# Mutational analysis of a minibinder against StrG

The target was streptomycin biosynthesis protein StrG from Actinomycetes.

Target sequence: MRPTVHQYDQGKFDFAAAFREIYRVDDLSTLHADSPMEVLTWQTDQATVFHRQFYAAFDEHIRSRYRGFVAAVAPKVLGTGEFCFQRVPTVRVHLPGNLAVGEFHTDGDYNHKQREVNFWVPVTPTWGSNSVWIEQELGQHDYAPVSLAPGEMIVFDAVNWSHGNKINETGACRVSFDFRCIRLSEYEETGLRSVDAGKGMWIGDYFDVLTEQELAGAGGTQAA

Starting binder sequence: SKENGYSPSEKIKIRELLIRKLRALAEEVKEALRSGEITREEAEEILREAIDYMVRRFGRALGARLNRREFERLADELLEE

Computed backbone of the complex, before any changes:
Amino acid sequence: MRPTVHQYDQGKFDFAAAFREIYRVDDLSTLHADSPMEVLTWQTDQATVFHRQFYAAFDEHIRSRYRGFVAAVAPKVLGTGEFCFQRVPTVRVHLPGNLAVGEFHTDGDYNHKQREVNFWVPVTPTWGSNSVWIEQELGQHDYAPVSLAPGEMIVFDAVNWSHGNKINETGACRVSFDFRCIRLSEYEETGLRSVDAGKGMWIGDYFDVLTEQELAGAGGTQAA
Amino acid sequence: SKENGYSPSEKIKIRELLIRKLRALAEEVKEALRSGEITREEAEEILREAIDYMVRRFGRALGARLNRREFERLADELLEE
């Protein structure tokens, strides 16, 4: 799937407000100013205090909104209400001066071997070196920055489409999350585990399925 | 060149960033060593693991600019300061 930008109802799904509450800040773009030590530690680029706070708060503060969001956006993109999705999304906190995810890669290099559709959702504006960079044509390594605002997201085949980060030289912290969906008609258990968290790449661990009530509550899916 | 997504100047900046982070980690480790929180062997292991991580995450992107032995020597020097 070629990278494409989609819009969603930011007023209904105000993730920025939820993140500000979790981190107890008024402005996510300056998150690094409140924890200077986390800016300097590289072993924790993907496990900063901000990542830990997000995952600790997920069930109480994020989970219901996230599932409602998936119900609202995924069926239209996938063309079906029959899909599994990443149960706990991956949070990204790209601090100024840091690289975040080091090398340009495909997620197929990290045990993602299924027909995943990746949804990349900014919580802060993204531009230049604080964005994700995705090749414009498959396999061409012609990377361009993804410039988005909250209320927009980019959907792409991250398993095959190479992407990565640059050193964030914008002076602003970038916060985003991403999650994967697989159409159930294409779902095949591989027995593999995620590289980072060790989660089993199957329904019941890494993946989950929305209830009929959750899908109906979104109002965006057909009654058939 | 776009073959790995970084220009030559970006690779230099990445290498400089890794050096700064290793220095910052070494300062943390030295403080823990001085306070008795960790042993010398534990301090060395922490720095070795950091270098292993750098090589795994940045080895392909930086190529010759990421020399494991050079970073090991730097870590040893920082620990002896």

All structures and outcomes were computed from models of the binding interface, not measured.

## 1. Phe58 to Asn

Mutating Phe58 to Asn in the binder's second helix improved predicted binding, and this mutant became the current lead. The ring had rested against target Leu99 and Gly102, whereas asparagine only grazed these residues and Glu103. Meanwhile, binder Tyr6 gained contact with target Glu103, and binder Arg60 formed a salt bridge with target Asp109. The smaller, polar side chain may have let the surrounding interface settle better.

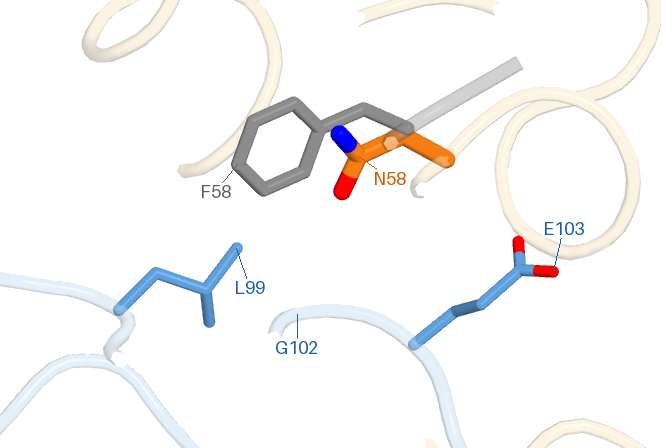
Phe58 to Asn, with the old side chain in gray, the new one in orange, and target Leu99, Gly102 and Glu103 in blue. In every panel, a dashed line is a polar contact in that particular model; only those that persist from model to model count as bonds in the text.

## 2. Glu28 to Phe

Glu28 to Phe, in the first helix, left predicted binding about unchanged and was not kept. Glutamate had brushed target Met37 and Thr41, and the ring found no lasting partner. Binder Arg60 lost its salt bridge to target Asp109 at no evident net cost.

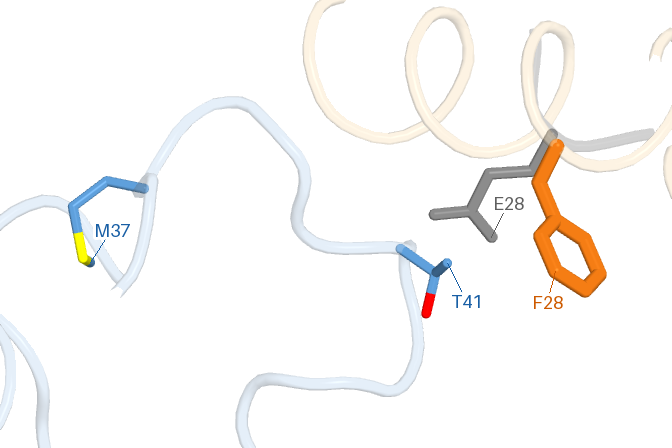
Glu28 to Phe beside target Met37 and Thr41.

## 3. Glu3 to Arg

With Glu3 to Arg in the N-terminal loop, the mutant ranked about level with the current lead, which stayed in place. Both side chains made only glancing contact with target His141 and Tyr143, probably too little for the charge reversal to matter.

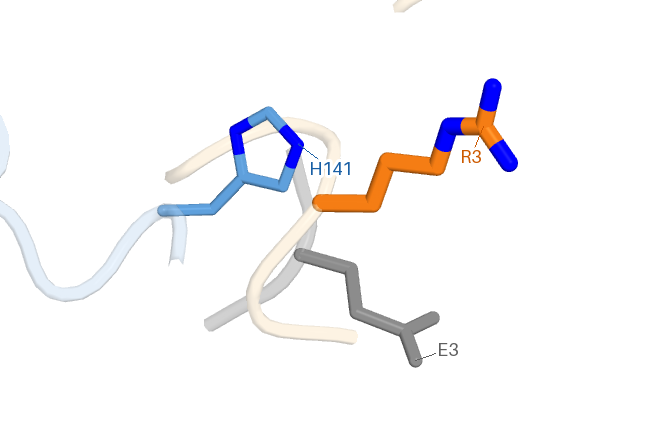
Glu3 to Arg near target His141.

## 4. Lys13 to Leu

Lys13 to Leu, in the first helix, sharply reduced predicted binding and was discarded. Lysine had formed a salt bridge with target Glu169, while the uncharged leucine scarcely reached target Ile167. Binder Glu10 also stopped packing against target Lys166. This patch appeared to favor complementary charges over added hydrophobic surface.

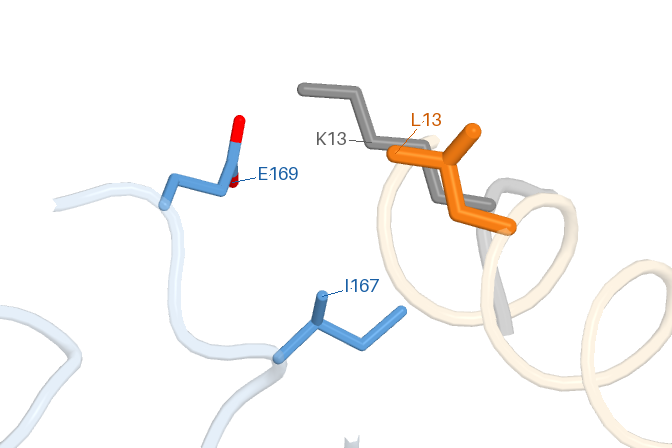
Lys13 to Leu with target Ile167 and Glu169.

## 5. Tyr6 to Ser

The mutant carrying Tyr6 to Ser in the N-terminal loop ranked far lower and was dropped. Tyrosine had hydrogen-bonded to the backbone of target Gly102 and Asn165 while lying against Glu103, Phe104 and Lys166. The mutant could not be placed reliably on the target, so its contacts were unknown. Serine retained a hydroxyl group but presumably lacked the ring's reach and surface.

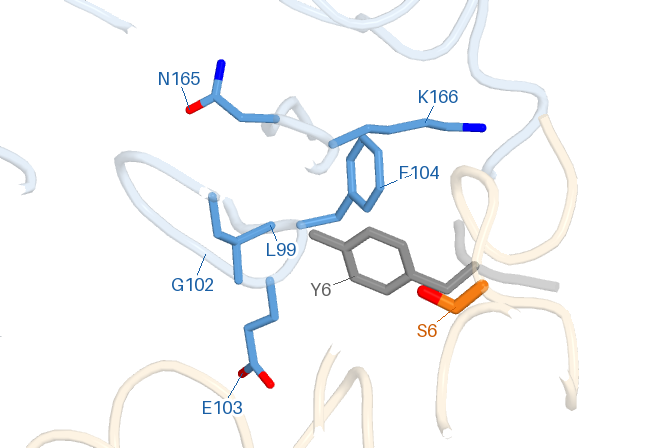
Tyr6 to Ser, superimposed on the earlier design's pose, with target Leu99, Gly102, Glu103, Phe104, Asn165 and Lys166.

## 6. Leu17 to Tyr

Computed binding went down with Leu17 to Tyr in the first helix, so leucine stayed. Tyrosine preserved leucine's contacts with target Asn98 and Ile167, added packing against Leu99, and hydrogen-bonded to Asp45 and the Leu99 backbone. However, binder Lys21 lost its hydrogen bond to target Asn98. The larger ring may have disturbed the neighboring polar network more than its new contacts could repay.

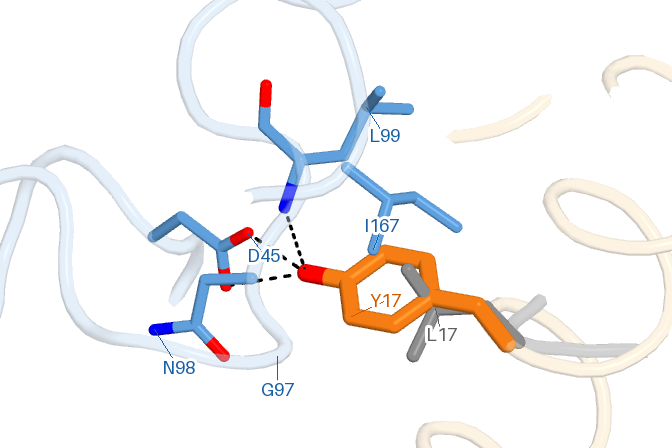
Leu17 to Tyr among target Asp45, Gly97, Asn98, Leu99 and Ile167.

## 7. Tyr6 to Arg

Changing Tyr6 to Arg made predicted binding much weaker, and tyrosine was retained. Arginine still bonded to the backbone of target Gly102 and Asn165 and leaned on Phe104, but packing against Glu103 and Lys166 disappeared. Binder Arg60 also lost a hydrogen bond to the target's Phe104 backbone. Together with the serine mutant, this suggested that the site needed the aromatic ring's shape as well as hydrogen bonding.

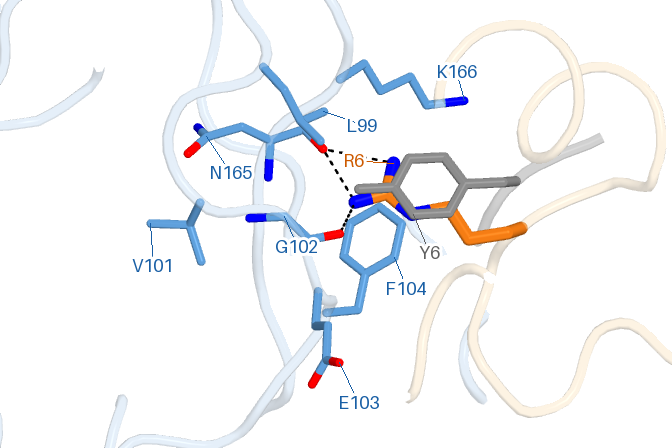
Tyr6 to Arg with target residues including Gly102, Glu103, Phe104, Asn165 and Lys166.

## 8. Lys21 to Ile

The Lys21 to Ile mutant, altered in the first helix, was predicted to bind more weakly and was set aside. Lysine had lain along target Leu40, Thr41 and Trp42, formed a salt bridge with Asp45, and hydrogen-bonded to Asn98 and the Val39 backbone. Isoleucine offered only packing against Val39, Leu40 and Thr41, which apparently could not replace a long chain ending in a charged amine.

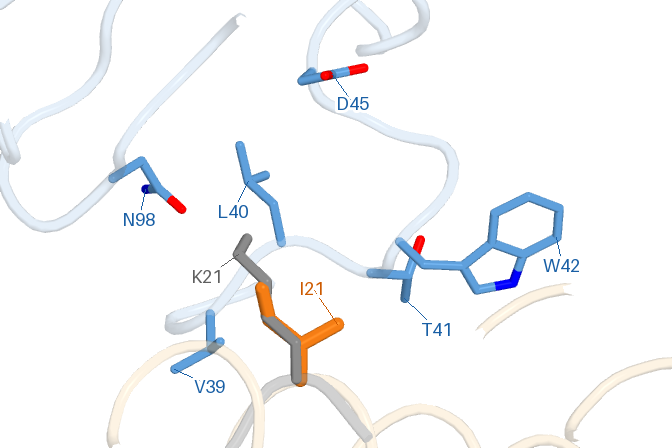
Lys21 to Ile with target Val39, Leu40, Thr41, Trp42, Asp45 and Asn98.

## 9. Leu17 to Ala

Shortening Leu17 to Ala sent computed binding down steeply, and the current lead was kept. Leucine had sat against target Asn98 and Ile167, but the mutant gave no dependable bound arrangement to compare. A methyl group was probably too small to fill that space.

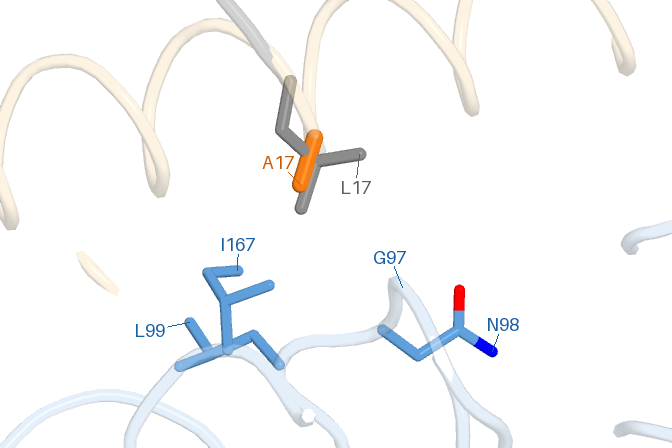
Leu17 to Ala with target Gly97, Asn98, Leu99 and Ile167.

## 10. Leu17 to Val

The Leu17 to Val mutant ranked lower and was not carried forward. Valine kept contact with target Ile167 but not Asn98. Binder Lys21 also lost its packing against target Leu40, and binder Arg60 its bond to the target's Phe104 backbone. Across tyrosine, alanine and valine, the position seemed to suit a side chain of leucine's size and shape.

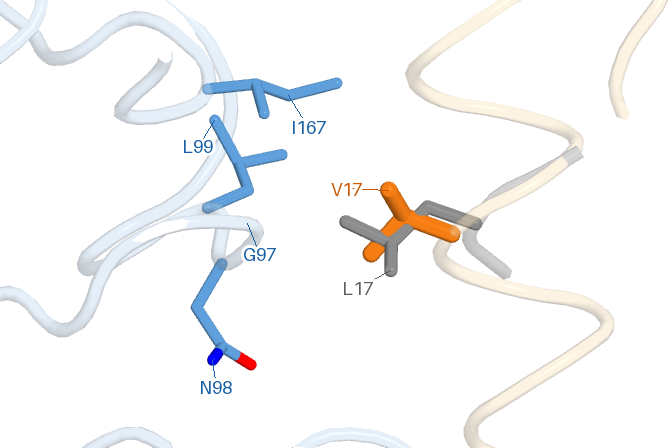
Leu17 to Val with target Gly97, Asn98, Leu99 and Ile167.

## 11. Gly5 to Leu

Gly5 to Leu, in the N-terminal loop, reduced predicted binding and was rejected. Glycine had only skimmed target Phe104, Tyr143 and Lys166, whereas leucine packed against Phe104 and Tyr143. These added contacts did not explain the result, although the loop may have relied on glycine's flexibility next to binder Tyr6.

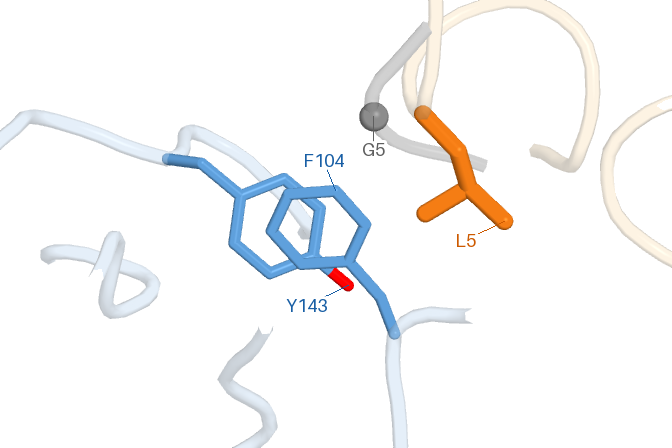
Gly5 to Leu beside target Phe104 and Tyr143.

## 12. Lys21 to Phe

Predicted binding was weaker with Lys21 to Phe, so lysine remained. Like isoleucine, the ring met target Val39, Leu40 and Thr41 but gave up the Trp42 contact and all of lysine's polar interactions. Binder Leu17 gained contact with target Leu99, while binder Arg60 lost its bond to the target's Phe104 backbone. Both hydrophobic replacements thus pointed to a role for the amine.

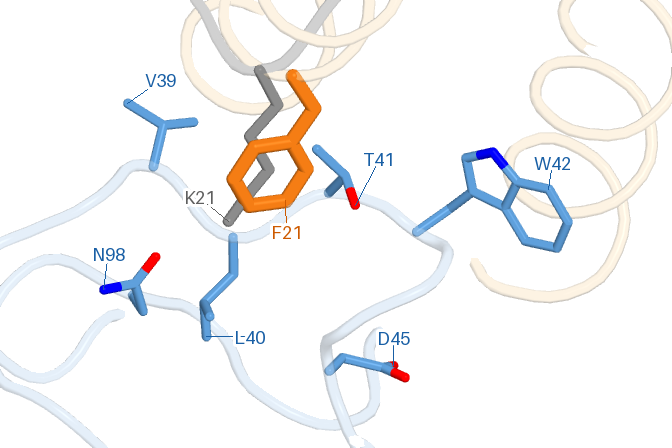
Lys21 to Phe with target Val39, Leu40, Thr41, Trp42, Asp45 and Asn98.

## 13. Asn4 to Thr

The Asn4 to Thr mutant, altered in the N-terminal loop, was predicted to bind more tightly and became the current lead, with Asn58 retained. Asparagine had lightly touched target Phe104 and Tyr143, and threonine brushed only Phe104. The contacts did not account for the gain, though a beta-branched residue may have steadied the loop.

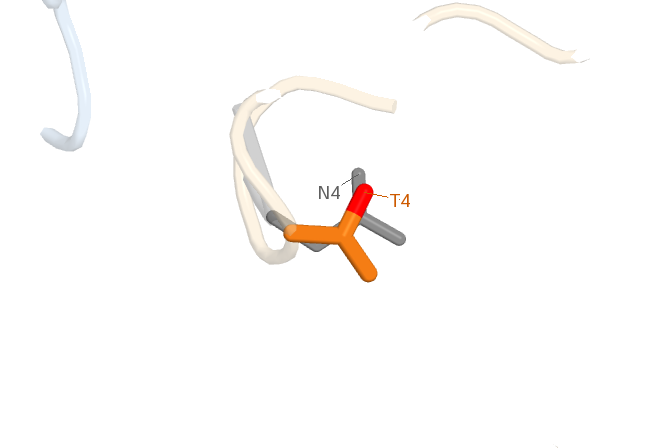
Asn4 to Thr, with no target residue near enough to be drawn.

## 14. Gly59 to Asn

Gly59 to Asn, in the second helix, lowered computed binding and was not adopted. Glycine's faint contact with target Glu103 gave way to no persistent contact. Binder Arg57 lost both its main-chain hydrogen bond with the backbone of target Glu103 and its salt bridge with target Asp196, and binder Tyr6 no longer packed against Glu103. Adding a side chain may have kept this part of the helix from seating closely.

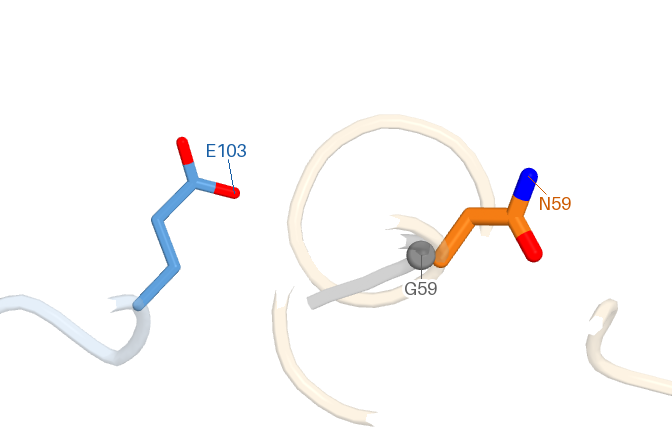
Gly59 to Asn near target Glu103.

## 15. Glu28 to Arg

Predicted binding was essentially unchanged by Glu28 to Arg, and the current lead stood. Glutamate had grazed target Met37, and arginine extended this marginal contact to Glu38 and Val39. Acidic, aromatic and basic residues had all fared alike here, consistent with a position on the rim of the interface.

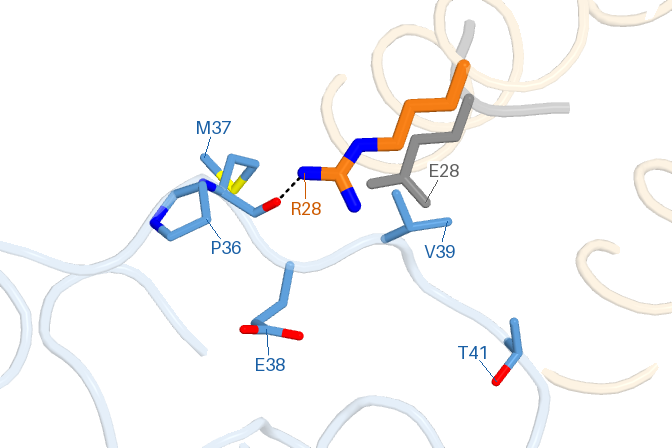
Glu28 to Arg with target Pro36, Met37, Glu38, Val39 and Thr41.

## 16. Asn67 to Leu

With Asn67 to Leu in the third helix, the mutant ranked higher and became the current lead. Neither residue made sustained contact with the target. Binder Tyr53 lost contact with target Thr44, and binder Arg60 its bond to the target's Phe104 backbone, so the contacts left the gain unexplained. Leucine's greater helix propensity may have helped indirectly.

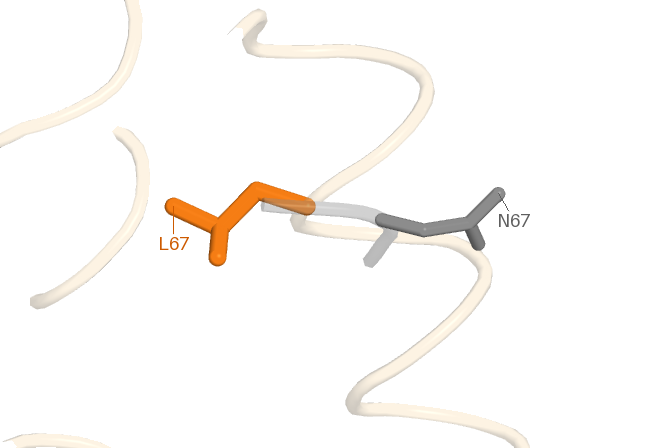
Asn67 to Leu, with no target residue close enough to be shown.

## The final design and what the target favored

The best design combined Asn4 to Thr, Phe58 to Asn and Asn67 to Leu, and ranked far higher than the starting binder.

Final binder sequence: SKETGYSPSEKIKIRELLIRKLRALAEEVKEALRSGEITREEAEEILREAIDYMVRRNGRALGARLLRREFERLADELLEE

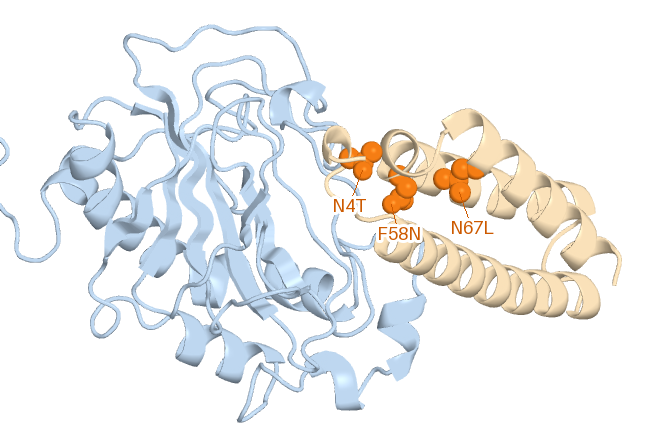
The final complex, with the target in pale blue, the binder in pale orange, and side chains that differ from the start as orange spheres.

The predictions favored a binder anchored by Tyr6, whose ring and hydroxyl suited the target loops around Gly102 and Asn165. Along the first helix, they favored a positive charge at position 13 facing target Glu169, a leucine-sized hydrophobic residue at 17 against target Asn98 and Ile167, and lysine at 21. In the final model, that lysine hydrogen-bonded to target Asn98 and the Val39 and Thr41 backbone, though it no longer paired with Asp45.

Binder Leu25, Ala50, Tyr53 and Met54 surrounded target Trp42, while binder Arg57 and Arg60 engaged the acidic target residues Glu103, Asp109 and Asp196. None of these binder positions was mutated, so their importance was inferred from contacts alone.

The gains came where the new side chains made little or no direct contact: threonine at 4, asparagine at 58 and leucine at 67. Positions 3 and 28 tolerated the mutations tried. The predictions disfavored removing the Tyr6 ring, making Lys13 or Lys21 hydrophobic, shrinking or enlarging Leu17, and adding bulk at Gly5 or Gly59, even when a larger side chain touched more of the target.